Q: What is the target, and where does the binder sit?

A: It is a DUF1415 domain-containing protein from Pseudomonadota. The site spans helices, strands and loops, mixing hydrophobic and acidic side chains.

Q: Here is the target: MAVSTQDIPQATELVQQWLEQVVIGLNLCPFAHKPYREGLIRIRVSTVATEEAALALMVEELEGLDASQPETLETTILAFPNLWPDFLDYNDFLDLADACLVSVDRVDQYQVASFHPHYQFGGTQSDDAENLTNRAPFPLLHLLREASVADAIERHPDAEGIPERNIRRVGELNEEERRALFPWL

And the starting 67-residue minibinder: MSRLFRIYFKLRKPFKKLTRQRPVGSEEQRRLLRELIRVLREEYGLDEEEVKEVIDLYYRMQYLNFF

The predicted pose of the binder on its target:
């Protein structure tokens, strides 16, 4: 069902709840706690329904990050409830998002992290638990500051071990917990 | 941070499409893999087992949820 402008507050709350309950609550990104606590994560839900409009919004939000300091705006999550119901279409779009960073000369400053309601990593089956690490209530483009990611990785005592801990954490969820945390599945 | 992880991290962005979901053995995947292997062997002097470990890091690290 299409999300209209009047639905944006409700959709934003769903992204906020996912961020709090899944990303923070399961500790899938240890680096997110401080920006979350300090109100440095921007969430923007957009009703656009074309890939061209999505790319334009991505550039607009990158410009917003350029104009801000990490201490006031660390990172931006763009959500597109009216695009890419099929994961493979979303996955194909990620090539365009990466090309966009190159074309606007920002590949050194930012990167895009990908999330989708039915995210599926290569080599997995759709119901494999490890896919949950990247499942969100809507398709997302998460715009990350490259310098912040690099600094976080360098400072962490065992960044290399986080992926395995994430897989274990989501694999420990029982069916009741999975339905509560991922109700769209 | 281990030596091989540092090499992975330095090279992660140019080769990030290596693990993108697509058919195994695609032309683009083969091209990226050949170039990554060449860089690891020729520019970093890694042996065959070290090359395998760095390639494995690309597949393992995709589960790190960044924010």
């Amino acid at each position: 069902m299409a999300v209209s402008t009047q639905d944006i507050p409700q959709a934003t709350e769903l992204v906020q709840q996912w961020l709090e309950q899944v990303v923070i609550g399961l500790n899938l990104c240890p680096f997110a706690h401080k920006p979350y606590r300090e109100g440095l994560i921007r969430i923007r839900v957009s009703t656009v329904a074309t890939e061209e409009a999505a790319l334009a919004l991505m550039v607009e939000e990158l410009e917003g990050l350029d104009a801000s300091q990490p201490e006031t705006l660390e990172t931006t999550i763009l959500a597109f409830p009216n695009l890419w119901p099929d994961f493979l279409d979303y996955n194909d779009f990620l090539d365009l998002a990466d090309a966009c960073l190159v074309s606007v000369d920002r590949v050194d400053q930012y990167q895009v992290a990908s999330f989708h309601p039915h995210y599926q990593f290569g080599g997995t089956q759709s119901d494999d638990a490890e896919n949950l690490t990247n499942r969100a209530p809507f398709p997302l483009l998460h715009l990350l500051r490259e310098a912040s990611v690099a600094d976080a990785i360098e400072r962490h005592p065992d960044a290399e071990g986080i992926p395995e801990r994430n897989i274990r954490r989501v694999g420990e969820l029982n069916e009741e917990e999975r339905r509560a945390l991922f109700p769209w599945l | 941070m281990s030596r091989l992880f540092r090499i992975y991290f330095k090279l992660r962005k140019p080769f990030k499409k290596l693990t993108r979901q697509r058919p195994v053995g695609s032309e683009e995947q083969r091209r990226l893999l050949r170039e990554l292997i060449r860089v690891l062997r020729e520019e970093y002097g890694l042996d065959e087992e070290e090359v395998k470990e760095v390639i494995d890091l690309y597949y393992r690290m995709q589960y790190l949820n960044f924010f």

How is each swap in the binder judged?

A: Each mutant is compared with the parent sequence, the best design so far. All structures and binding effects come from a model's predictions of the interface, not from measurements.

Q: Does K17Y enhance binding?

A: No, predicted binding is about unaltered, so K17 stays. This helix 2 position trades a salt bridge to target D95 for contact with target L94 and a hydrogen bond to D98, apparently an even exchange.

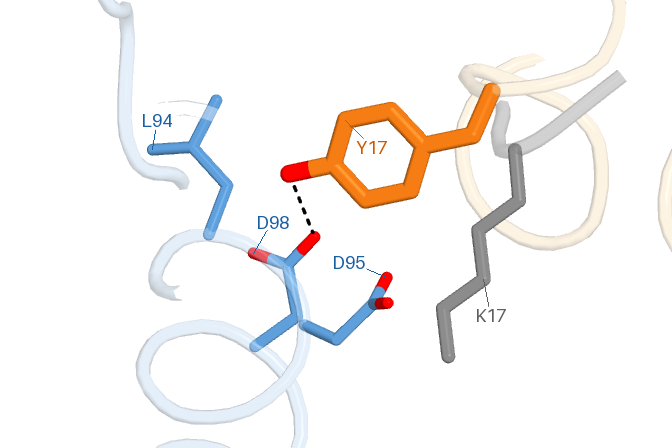
K17Y near target L94, D95 and D98, with the old side chain gray, the new one orange and target residues blue. Only one of the repeated predictions is pictured each time, with dashes for its possible hydrogen bonds; the description keeps to bonds found in a majority of the models.

Q: I'm worried R12T might wreck binding. Should I be?

A: Binding is predicted to worsen, so R12 stays. From helix 1, arginine forms a salt bridge with target E146, while the short, uncharged threonine finds no lasting partner.

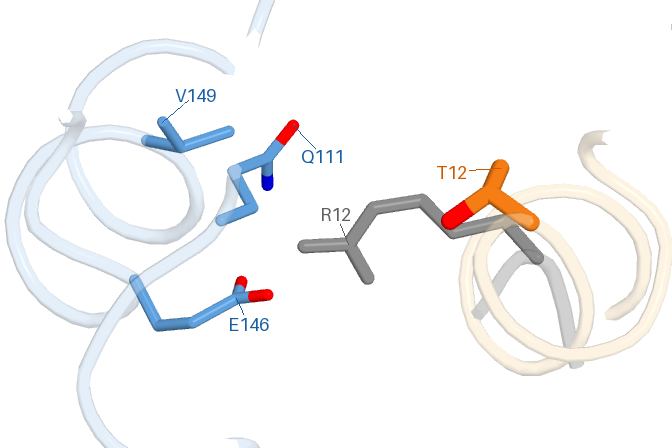
R12T beside target Q111, E146 and V149.

Q: What's Q21F likely to do?

A: Likely enhance binding, and it joins the parent sequence. The loop glutamine touches target G122. Phenylalanine also reaches target F87, L88, Q120 and F121, and its backbone hydrogen-bonds to N91. Covering that partly hydrophobic patch may help in this parent.

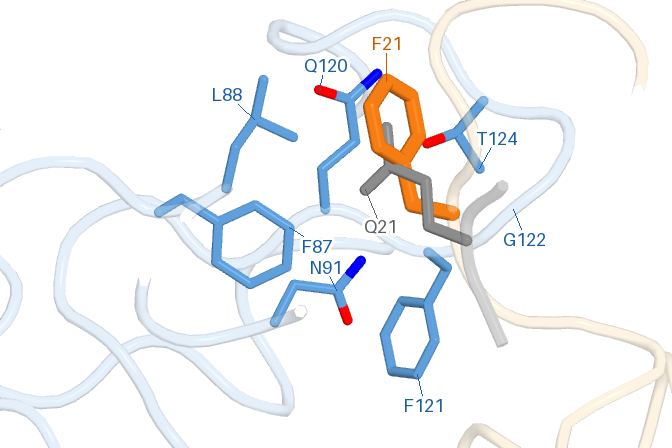
Q21F among target F87, L88, N91, Q120, F121 and G122.

Q: Is K13R likely to strengthen binding?

A: No, it is probably neutral, so K13 remains. Either side chain reaches from helix 1 to pair with target E146 and hydrogen-bond to the backbone of V107 and Y110. Arginine's added contact with target Q111 brings no evident benefit.

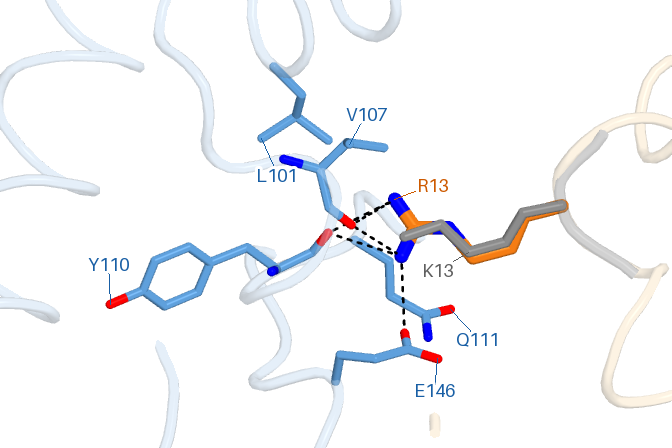
K13R with target V107, Y110, Q111 and E146.

Q: Is N65Q enhancing, neutral or detrimental?

A: Neutral in the prediction, leaving the parent sequence unchanged. The loop asparagine only grazes target F115 and N134. The longer glutamine hydrogen-bonds to N134, seemingly to little effect.

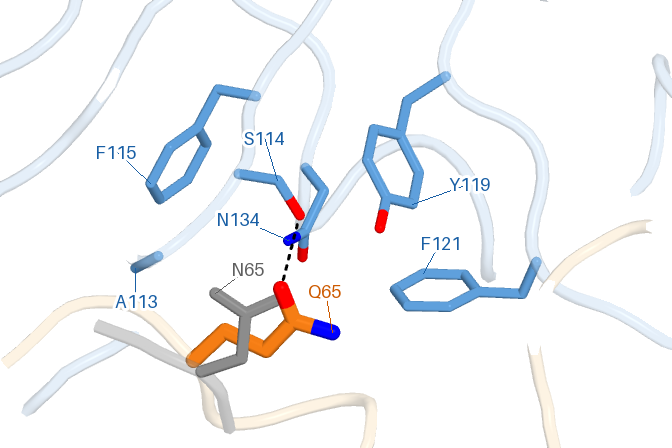
N65Q near target F115 and N134.

Q: Does the F21H mutant bind less well than the parent sequence?

A: Yes, less well as modelled, so it is dropped. Histidine keeps target F87, L88, Q120 and N91 but loses F121 and G122, and binder P23 leaves target L88. The more polar ring may fit this loop arrangement poorly.

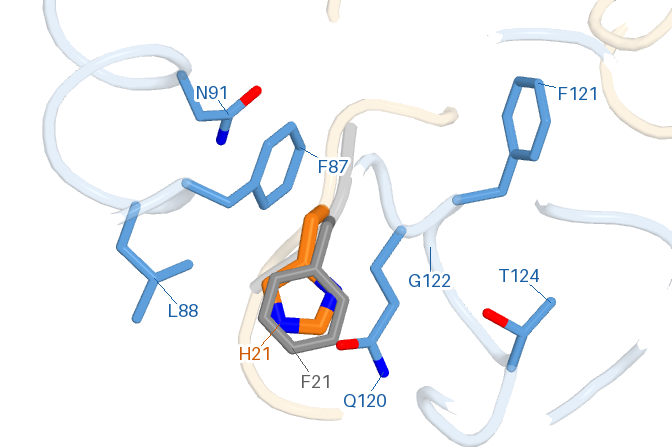
F21H among target F87, L88, Q120, F121 and G122.

Q: Do F5L, F9W and N65Q together enhance binding?

A: Yes, predicted binding improves, and all three are carried forward. In helix 1, L5 keeps target E160 but loses I153, while W9 keeps target I153 but loses A150. Binder Q65 now rests against target C29 and F115 and hydrogen-bonds to the T133 backbone. N65Q alone looks neutral, which suggests the helix swaps matter, but this mutant cannot apportion credit.

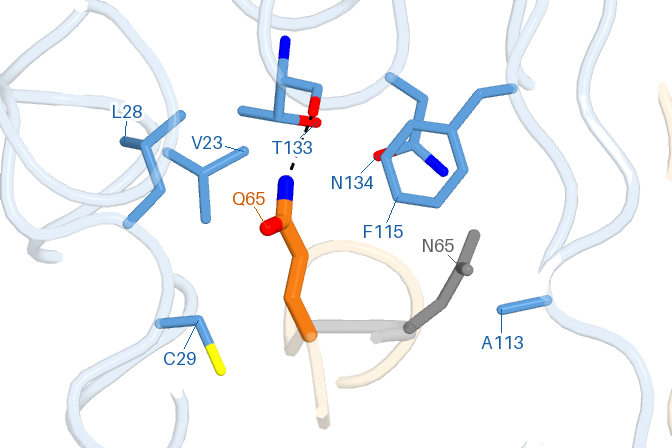
N65Q with target C29, F115, T133 and N134.

Q: Should I worry about combining K16R, K17S and F67L?

A: Yes, binding is predicted to worsen, and none is kept. R16 retains the salt bridge to target D98 and adds a hydrogen bond to the V112 backbone, but S17 loses the bridge to target D95. At the binder's tip, leucine gives up target L19, V23, I41 and I77, filling that hydrophobic pocket less fully. Either loss could be responsible.

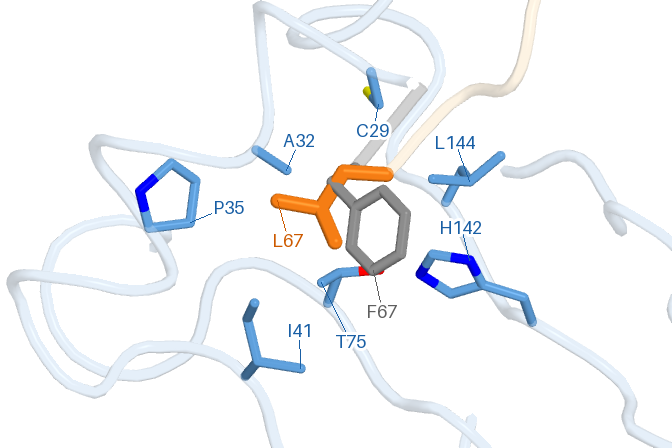
F67L near target C29, A32, I41 and H142.

Q: What are M61F, Y63S and F66L likely to do together?

A: Likely diminish binding greatly, so the parent sequence stands. In helix 4, F61 adds target A159 and P163, but S63 loses target E130, P163 and I167. In the binder's tail, L66 loses target L144, A152 and I153. Removing both aromatic rings plausibly outweighs the gain, though no swap is isolated.

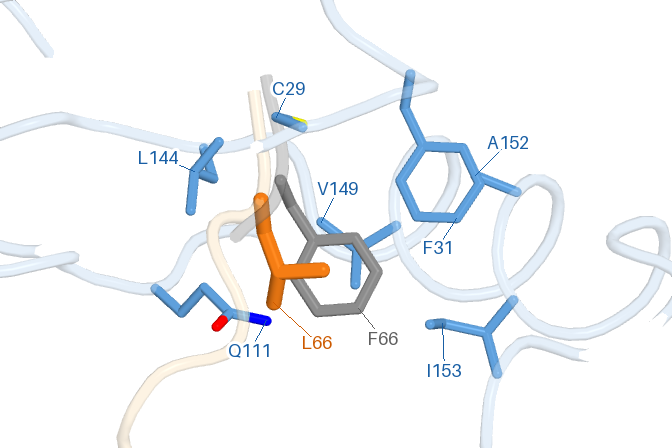
F66L among target F31, L144, V149, A152 and I153.

Q: Is L64T likely to strengthen binding?

A: No, it probably weakens it, so L64 stays. This tail leucine lies against target I162 and P163. The smaller, more polar threonine keeps only I162, suggesting poorer hydrophobic coverage.

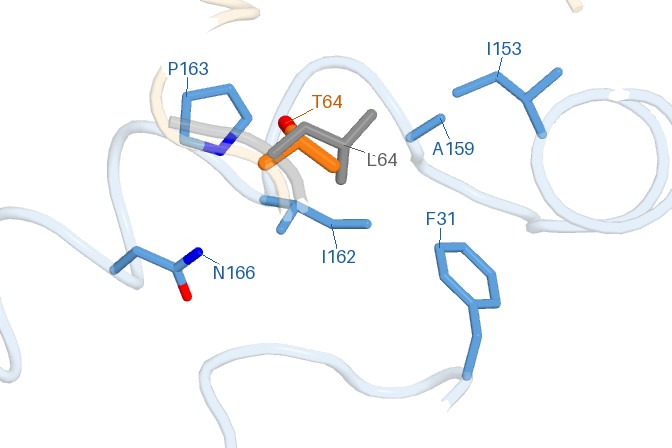
L64T beside target I162 and P163.

Q: How would you classify Y63E?

A: Detrimental to computed affinity, and it is discarded. Glutamate still touches target F121 and I167 but loses P163 and the backbone hydrogen bond to N166. It also brings a negative charge beside target E130, which probably repels it.

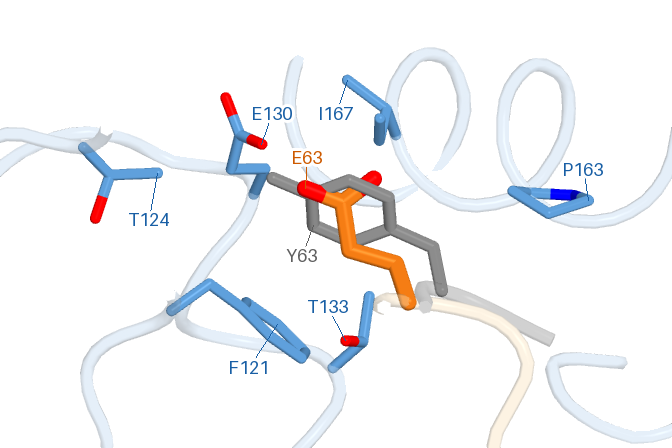
Y63E with target F121, E130, P163 and I167.

Q: Does the R60P mutant bind less well than the parent sequence?

A: Yes, far less well in the prediction, so R60 remains. The salt bridge to target E160 disappears, and proline merely brushes target P163. Lacking a backbone amide hydrogen, it may also distort helix 4 just before the binder's tail.

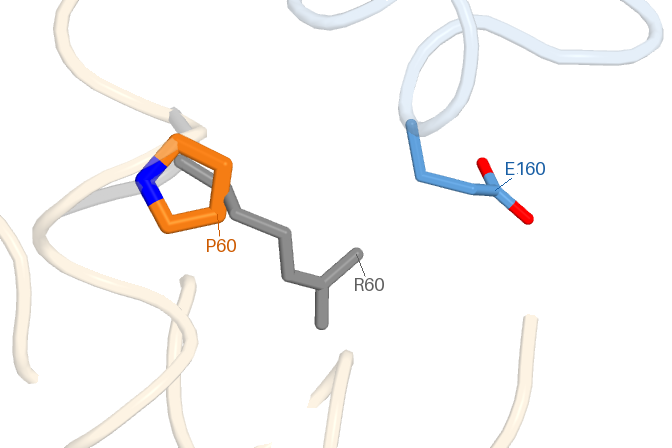
R60P near target E160.

Q: Does F21S enhance binding?

A: Yes, it is predicted to, and it enters the parent sequence. Serine gives up all of phenylalanine's steady contacts, so its own interactions cannot explain the gain. Nearby, binder K17 settles against target D95 and binder R20 against target L94. A small residue may let this region seat differently.

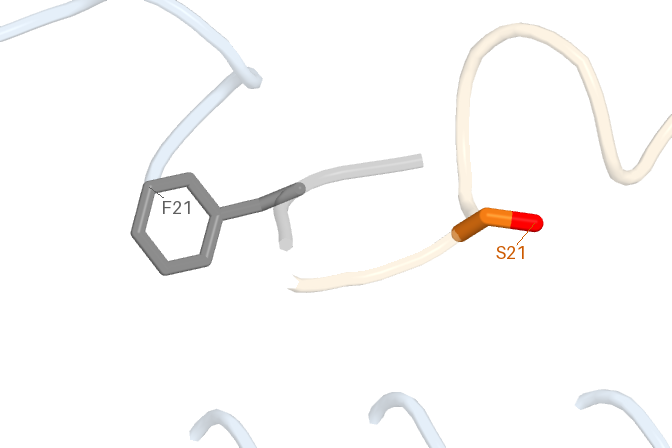
F21S with the old binder laid onto the new pose and no target residue close enough to draw.

Q: Should I worry about W9F?

A: Yes, predicted binding falls sharply, so W9 stays. Tryptophan touches target V149 and I153, phenylalanine only I153, and binder Y63 loses its hydrogen bond to target E130. The larger ring may anchor helix 1 better, hinting that it contributes to the earlier gain with F5L and N65Q.

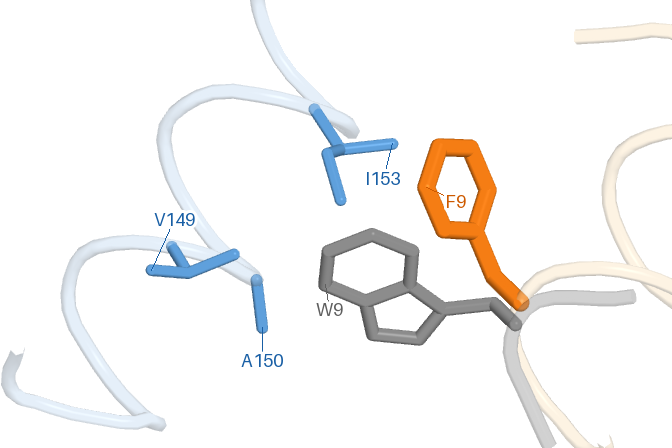
W9F beside target V149, A150 and I153.

Q: What's R12N likely to do?

A: Likely diminish binding greatly, so R12 is retained. Like threonine, asparagine loses the salt bridge to target E146 and makes no stable replacement contact. Both results suggest a need for reach and positive charge.

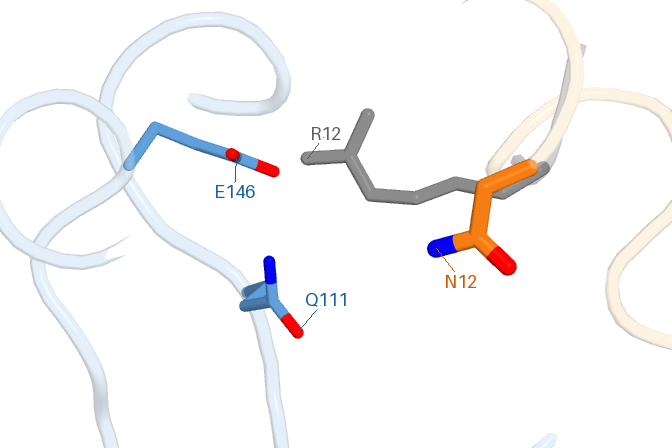
R12N near target Q111 and E146.

Q: Which design comes out best overall?

A: The one carrying F5L, F9W, Q21S and N65Q, with a confidently modelled interface and far better predicted binding than the start: MSRLLRIYWKLRKPFKKLTRSRPVGSEEQRRLLRELIRVLREEYGLDEEEVKEVIDLYYRMQYLQFF

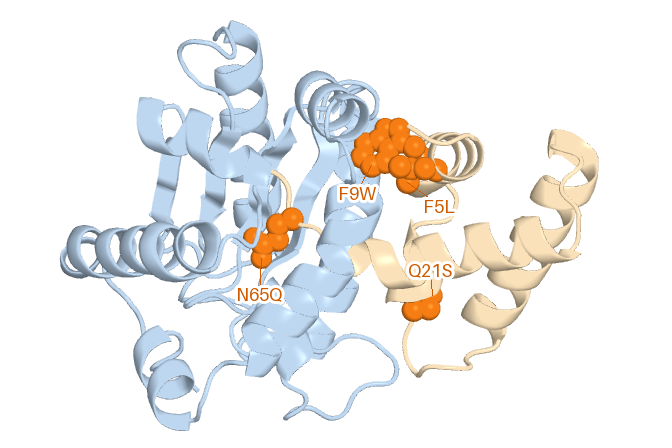
The final complex, with the target pale blue, the binder pale orange and side chains that differ from the start as orange spheres.

Q: What does this target want from a binder?

A: The predictions favor long, positive side chains facing its acidic ones: binder R12 and either lysine or arginine at 13 toward target E146, with K16, K17 and R20 retained toward target D95 and D98. They also favor bulk on hydrophobic surfaces: binder W9 against target V149 and I153, and binder Y63 and L64 around target P163. Binder F66 and F67 appear to anchor the tail, though their evidence comes from combined swaps. Position 21 needs no direct contact, and serine fares best of those tried.

The predictions argue against short, neutral residues at binder position 12, a smaller ring at 9, proline at 60, an acid at 63 and a small polar residue at 64.